# Refining a nanobody against an Acinetobacter TonB domain protein

The target is a TonB C-terminal domain-containing protein from Acinetobacter tandoii, and the sequence used may be just one domain of it. The site combines neighbouring strands, a short loop and one side of a helix.

Target sequence: MNFFGMIPLTFVFLPFLCTTSVWALKVEQPYTTGLQWKQIPKIDVNNVELGCQDRTINTYIEANEYGEITAVTILKSSGIIDLDKKIISSIKNTSFYPYATSNIYHPIRVTQKFELKLEDSFFMRFFKINPCA

Starting nanobody, 123 residues: QVQLVESGGGLAQAGGSLRLSCAASGRTSSLKVMAWFRQPPGKEREFVAAGLVEAPPTYYADSVKGRFTISRDNAKNTVYLQMNSLKPEDTAVYYCAASLSLYMEVRELYDYWGQGTQVTVSS

Numbering runs sequentially along each chain and follows no antibody scheme. All structures and outcomes here come from computation, and none has been measured by experiment.

At the start, the binder's CDR2 loop rests Leu52 and Pro57 on the target's Tyr60, and Tyr59 on its Leu75 and Lys76. In CDR3, Leu102 and Met104 form backbone hydrogen bonds with the target's Ile74, like one strand pairing with another. Each design changes the running best and is compared with it.

## Design 1: Tyr103Ile

For Tyr103Ile, predicted binding to the target is much lower. The binder's tyrosine, in CDR3, lies against the target's Ile74 on a strand and Ile81 and Asp84 on the helix. With isoleucine, the complex cannot be modelled reliably, so its contacts are unknown. A short, branched side chain may be unable to span the space the ring covers.

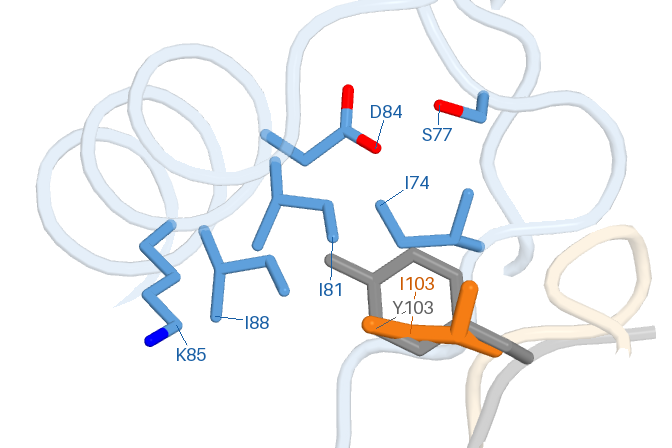
Tyr103Ile near the target's Ile74, Ile81 and Asp84, with the old side chain gray, the new one orange and target residues blue. Dashes in these pictures mark polar contacts in a single prediction; a bond that most other predictions lack is treated as absent in the text.

## Design 2: Ala55Ser and Glu105Gln

Ala55Ser with Glu105Gln leaves predicted affinity about as it is. In CDR2, alanine only grazes the target's Glu62, whereas serine hydrogen-bonds to it. In CDR3, glutamine leans on the target's Lys76 just as glutamate does, without the negative charge. A new hydrogen bond need not bring a net gain, since polar groups give up water to form it. Neither change is kept.

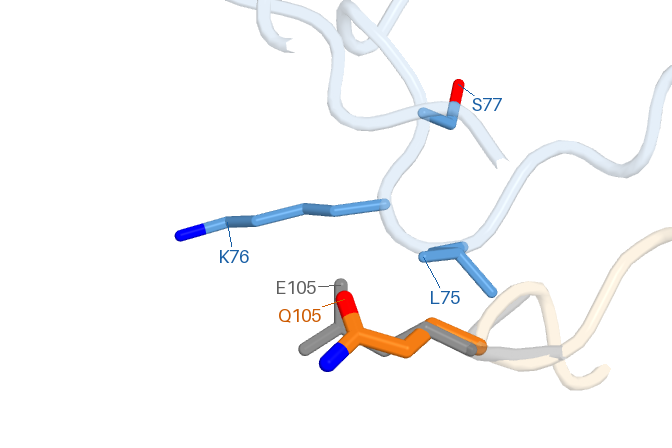
Glu105Gln beside the target's Leu75, Lys76 and Ser77.

## Design 3: Tyr59His and Leu109Phe

Tyr59His and Leu109Phe on the binder bring predicted binding down against the running best. Beforehand, Tyr59 covers the target's Leu75 and Lys76, and the binder's Leu109, in CDR3, brushes the target's Ile81. The variant's placement is too uncertain to show what the smaller ring or the bulkier phenylalanine does, and this pair cannot tell us which is responsible.

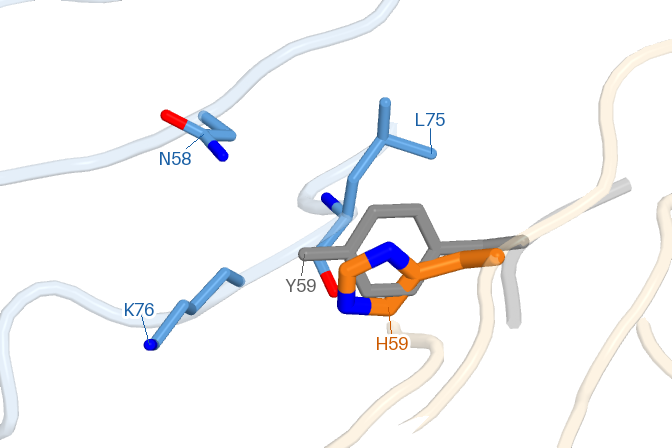
Tyr59His with the target's Asn58, Leu75 and Lys76.

## Design 4: Ser29Gly

Ser29Gly probably leaves the binder holding the target just as tightly, by the prediction. This CDR1 position has no lasting contact with the target as either serine or glycine, so removing the side chain presumably costs the interface nothing. The starting design remains the running best.

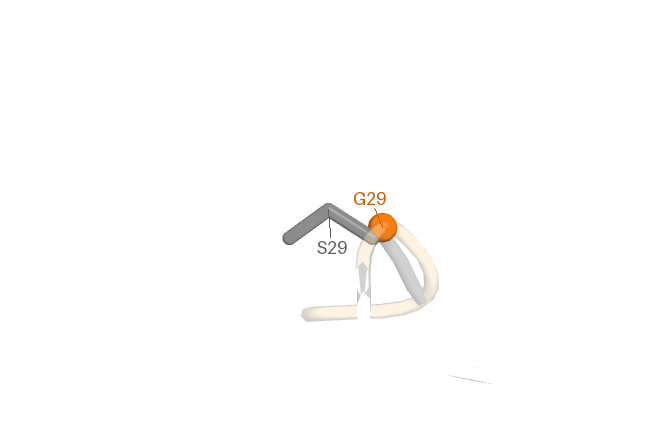
Ser29Gly, with no target residue near enough to draw.

## Design 5: Ser29Gly and Tyr103Trp

With Ser29Gly and Tyr103Trp, the binder is predicted to grip the target better. Gly29 still sits clear of the target and made no difference alone, so tryptophan is the likely source. It keeps tyrosine's contacts with the target's Ile74, Ile81 and Asp84, reaches along the helix to Lys85 and Ile88, and hydrogen-bonds to Asp84. The indole ring offers a broad nonpolar face and an NH donor, which appears to suit a hydrophobic patch bordered by an acid. Both changes enter the running best.

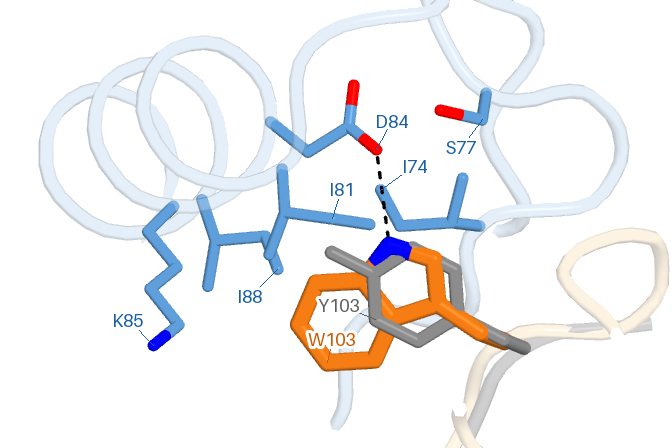
Tyr103Trp among the target's Ile74, Ile81, Asp84, Lys85 and Ile88.

## Design 6: Tyr59Asp and Leu102Met

The computed call on Tyr59Asp with Leu102Met is worse. The binder's aspartate forms a salt bridge with the target's Lys76 but gives up the ring's packing against Leu75 and Lys76. Methionine, like leucine, touches the target's Thr73 and keeps the backbone bond to Ile74. Burying a charge beside Leu75 may cost more than the salt bridge returns, though methionine could also contribute.

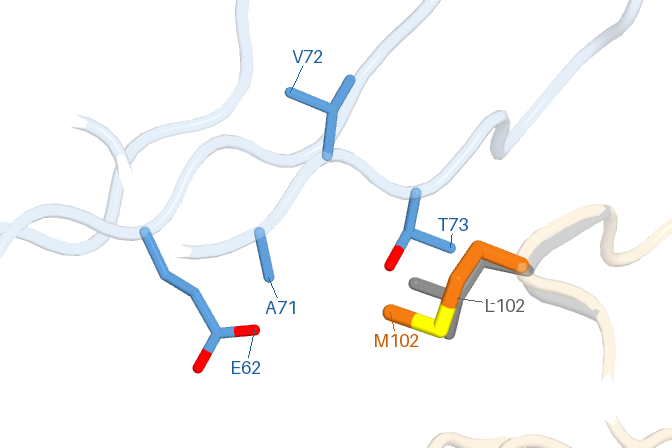
Leu102Met near the target's Glu62, Val72 and Thr73.

## Design 7: Pro56Ala

For Pro56Ala, modelled binding is far lower. This CDR2 proline only just meets the target's Arg109, and the alanine variant has no dependable binding position. So light a contact does not explain the loss. Proline restricts the backbone, and it may hold the loop in the shape its neighbours need.

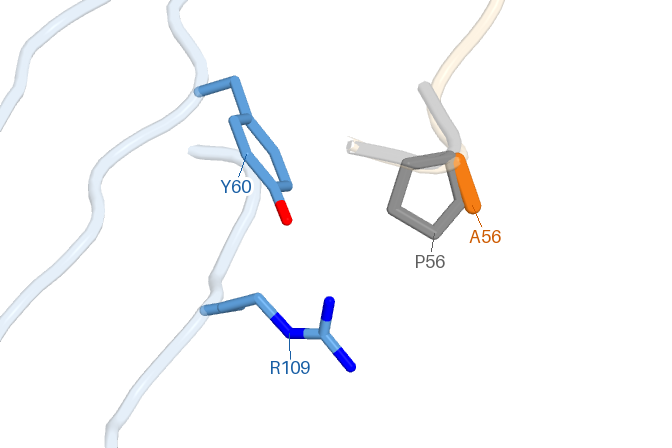
Pro56Ala laid onto the earlier design's pose, with the target's Tyr60 and Arg109.

## Design 8: Pro57Gly and Tyr59Arg

Pro57Gly with Tyr59Arg sharply weakens predicted affinity. The binder's Pro57 ordinarily rests on the target's Tyr60, and Tyr59 on Leu75 and Lys76, but the variant cannot be placed with confidence. Glycine removes a packing surface and loosens the loop, while arginine would bring a positive charge near the target's lysine. Either or both could be at fault.

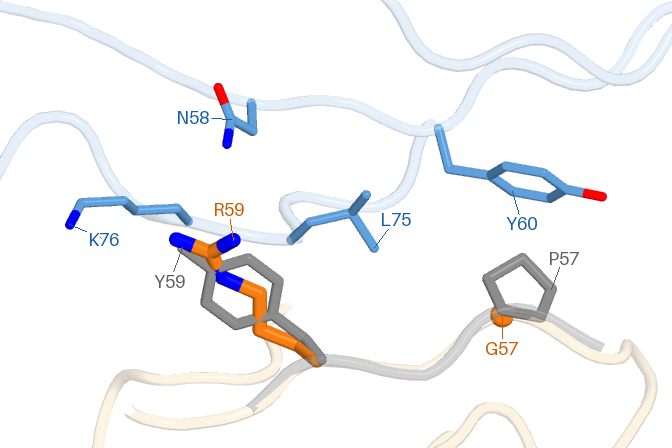
Pro57Gly and Tyr59Arg laid onto the earlier design's pose, near the target's Asn58, Tyr60, Leu75 and Lys76.

## Design 9: Glu105Asp

Glu105Asp on the binder sends predicted binding well above the running best. In the current complex, glutamate only skims the target's Leu75, Lys76 and Ser77. Aspartate settles against Lys76 and Ser77 and hydrogen-bonds to the backbone of Ser77. The charge is the same, so the gain probably comes from geometry: a side chain shorter by one carbon is less mobile and seems to put its carboxylate where the target's loop can meet it. Asp105 is carried forward.

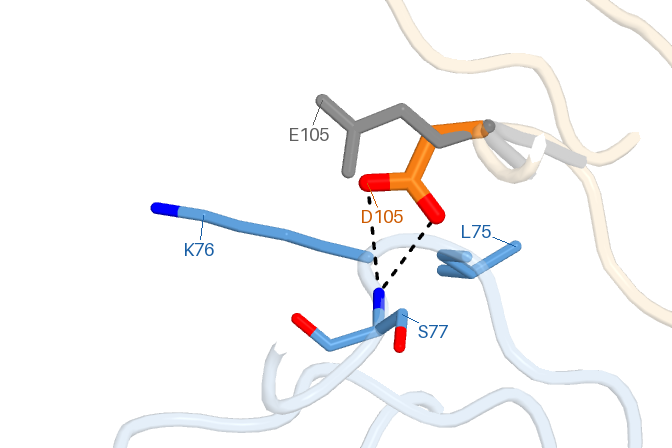
Glu105Asp against the target's Leu75, Lys76 and Ser77.

## Design 10: Tyr59His

Tyr59His is expected to leave the binder attached about as tightly as before. Histidine preserves the contacts with the target's Leu75 and Lys76 and adds a hydrogen bond to the Leu75 backbone. This casts some suspicion on Leu109Phe in design 3, although the binder has changed since then. Tyr59 stays.

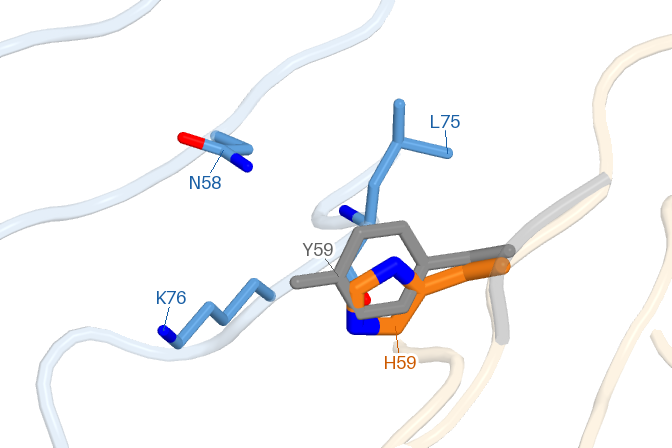
Tyr59His alongside the target's Asn58, Leu75 and Lys76.

## Design 11: Trp103Leu

With Trp103Leu, the modelled binder grips the target far worse. In the running best, tryptophan touches the target's Ile74, Asp84, Lys85 and Ile88 and hydrogen-bonds to Asp84. The leucine variant yields no trustworthy complex. Leucine is hydrophobic, but it lacks the ring's breadth and its donor, which suggests that greasiness alone is not enough here.

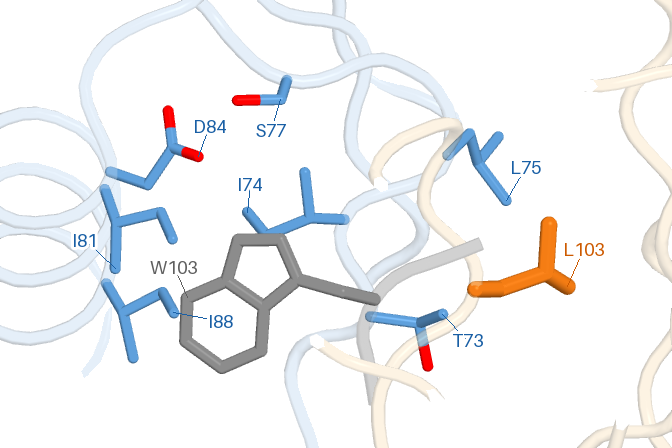
Trp103Leu laid onto the earlier design's pose, near the target's Ile74, Ile81, Asp84 and Ile88.

## Design 12: Trp103Val

The predicted verdict on Trp103Val is much worse. The binder's valine still reaches the target's Ile74, but the contacts with Asp84, Lys85 and Ile88 disappear, along with the hydrogen bond. A small side chain apparently serves the strand and leaves the helix uncovered.

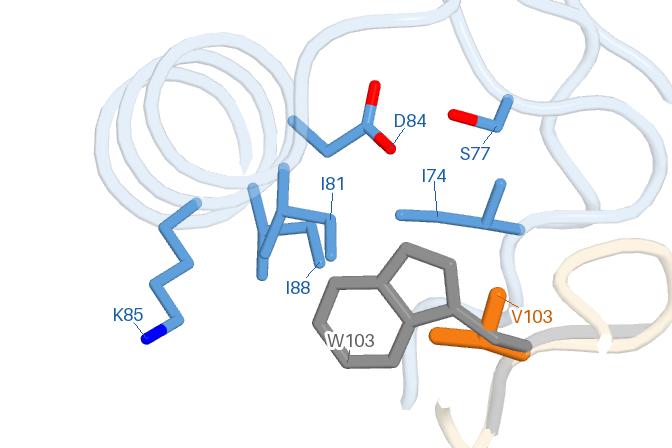
Trp103Val with the target's Ile74, Asp84, Lys85 and Ile88.

## Design 13: Tyr59Ala and Leu102Val

For Tyr59Ala with Leu102Val, computed binding is steady. Alanine keeps touching the target's Leu75 but lets go of Lys76. Valine loses the packing against the target's Thr73 while retaining the backbone bond to Ile74. Both side chains shrink at no clear net cost, so bulk at these binder positions seems dispensable. Lost ring packing is therefore unlikely to explain design 6 by itself. Neither change is adopted.

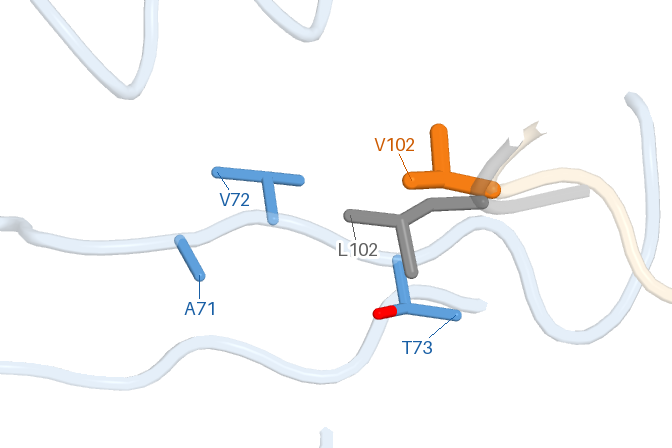
Leu102Val beside the target's Ala71, Val72 and Thr73.

## Design 14: Trp103Tyr and Asp105Ser

Trp103Tyr with Asp105Ser greatly weakens predicted affinity. Tyrosine holds on to the target's Ile74 and Asp84, but loses Lys85, Ile88 and the hydrogen bond. Serine bonds to the backbone of the target's Leu75 and abandons Lys76 and Ser77. The binder's Leu109 also loses contact with the target's Ile81. Both earlier gains are disturbed at once, so the loss cannot be divided between the changes.

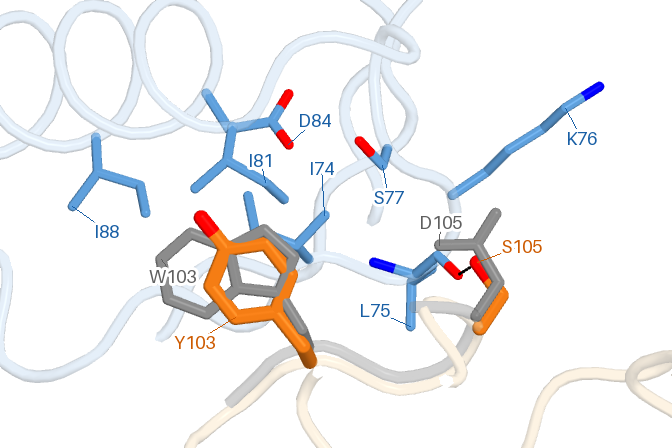
Trp103Tyr and Asp105Ser near the target's Ile74, Leu75, Lys76, Ser77, Asp84 and Ile88.

## Design 15: Trp103Ile

Trp103Ile on the binder takes predicted binding below the running best. Like valine, isoleucine retains only the contact with the target's Ile74, without the reach to the helix or the bond to Asp84. The drop is milder than with valine or leucine, a difference the contacts do not explain. Trp103 remains.

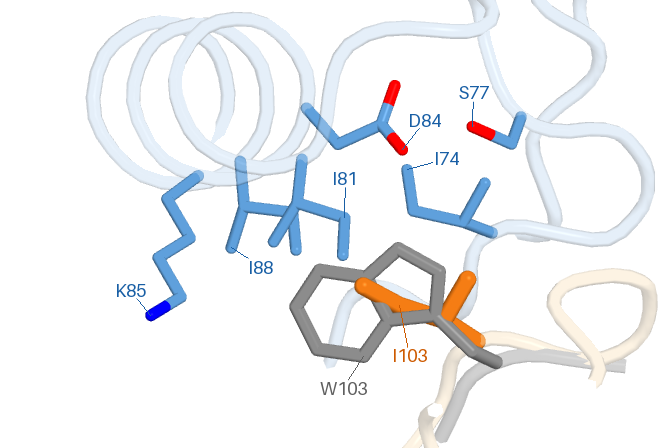
Trp103Ile facing the target's Ile74, Asp84, Lys85 and Ile88.

## Design 16: Pro57Phe and Ser101Thr

Pro57Phe with Ser101Thr probably leaves the binder holding the target more tightly, according to the model. Where proline meets only the target's Tyr60, phenylalanine extends across the strands to Leu75 and Thr111 too. Position 101, in CDR3, makes no consistent target contact before or after. Elsewhere, the binder's Asp105 gains contact with the target's Leu75, and Tyr59 loses Lys76. The wider nonpolar surface is a plausible cause, but neither change is tested alone. Both are kept.

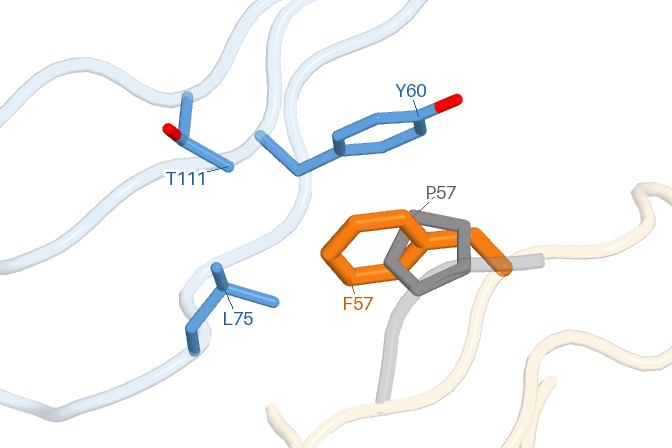
Pro57Phe with the target's Tyr60, Leu75 and Thr111.

## The resulting binder

Design 16 is the best overall, carrying Ser29Gly, Pro57Phe, Ser101Thr, Tyr103Trp and Glu105Asp. It is predicted to bind far better than the starting nanobody, and its interface is modelled with confidence.

Final sequence: QVQLVESGGGLAQAGGSLRLSCAASGRTGSLKVMAWFRQPPGKEREFVAAGLVEAPFTYYADSVKGRFTISRDNAKNTVYLQMNSLKPEDTAVYYCAASLTLWMDVRELYDYWGQGTQVTVSS

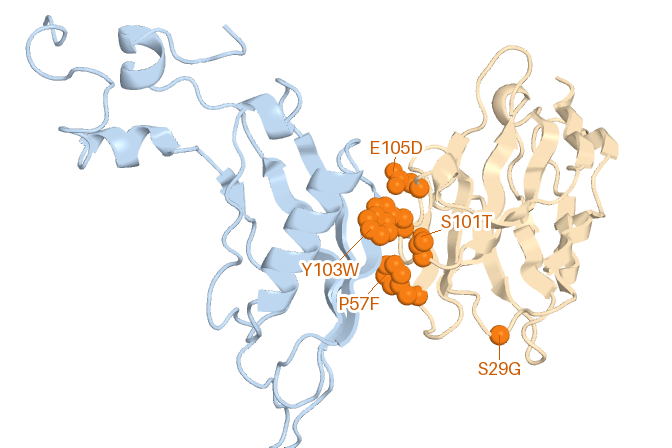
The whole final complex, with the target pale blue, the binder pale orange and the side chains that differ from the start as orange spheres.

## What this target wants from a binder

The predictions favor a CDR3 whose backbone, at Leu102 and Met104, pairs with the target's Ile74. Binder position 103 does best with a large aromatic that can donate a hydrogen bond: tryptophan covers the target's Ile74, Ile81, Lys85 and Ile88 and bonds to Asp84. Position 105 favors a short acid, aspartate, beside the target's Lys76 and the Ser77 backbone.

In CDR2, the predictions favor keeping Pro56 and covering the target's Tyr60 with nonpolar side chains, Leu52 and probably Phe57. Binder position 59 tolerates tyrosine, histidine or, alongside Val102, alanine.

They argue against aliphatic side chains at binder position 103 and alanine at 56. Glycine at 57 and charged residues at 59 also deserve caution, though each appears only in paired changes. An added hydrogen bond or salt bridge does not guarantee a predicted gain, and the improved designs all fit more closely over the target's surface.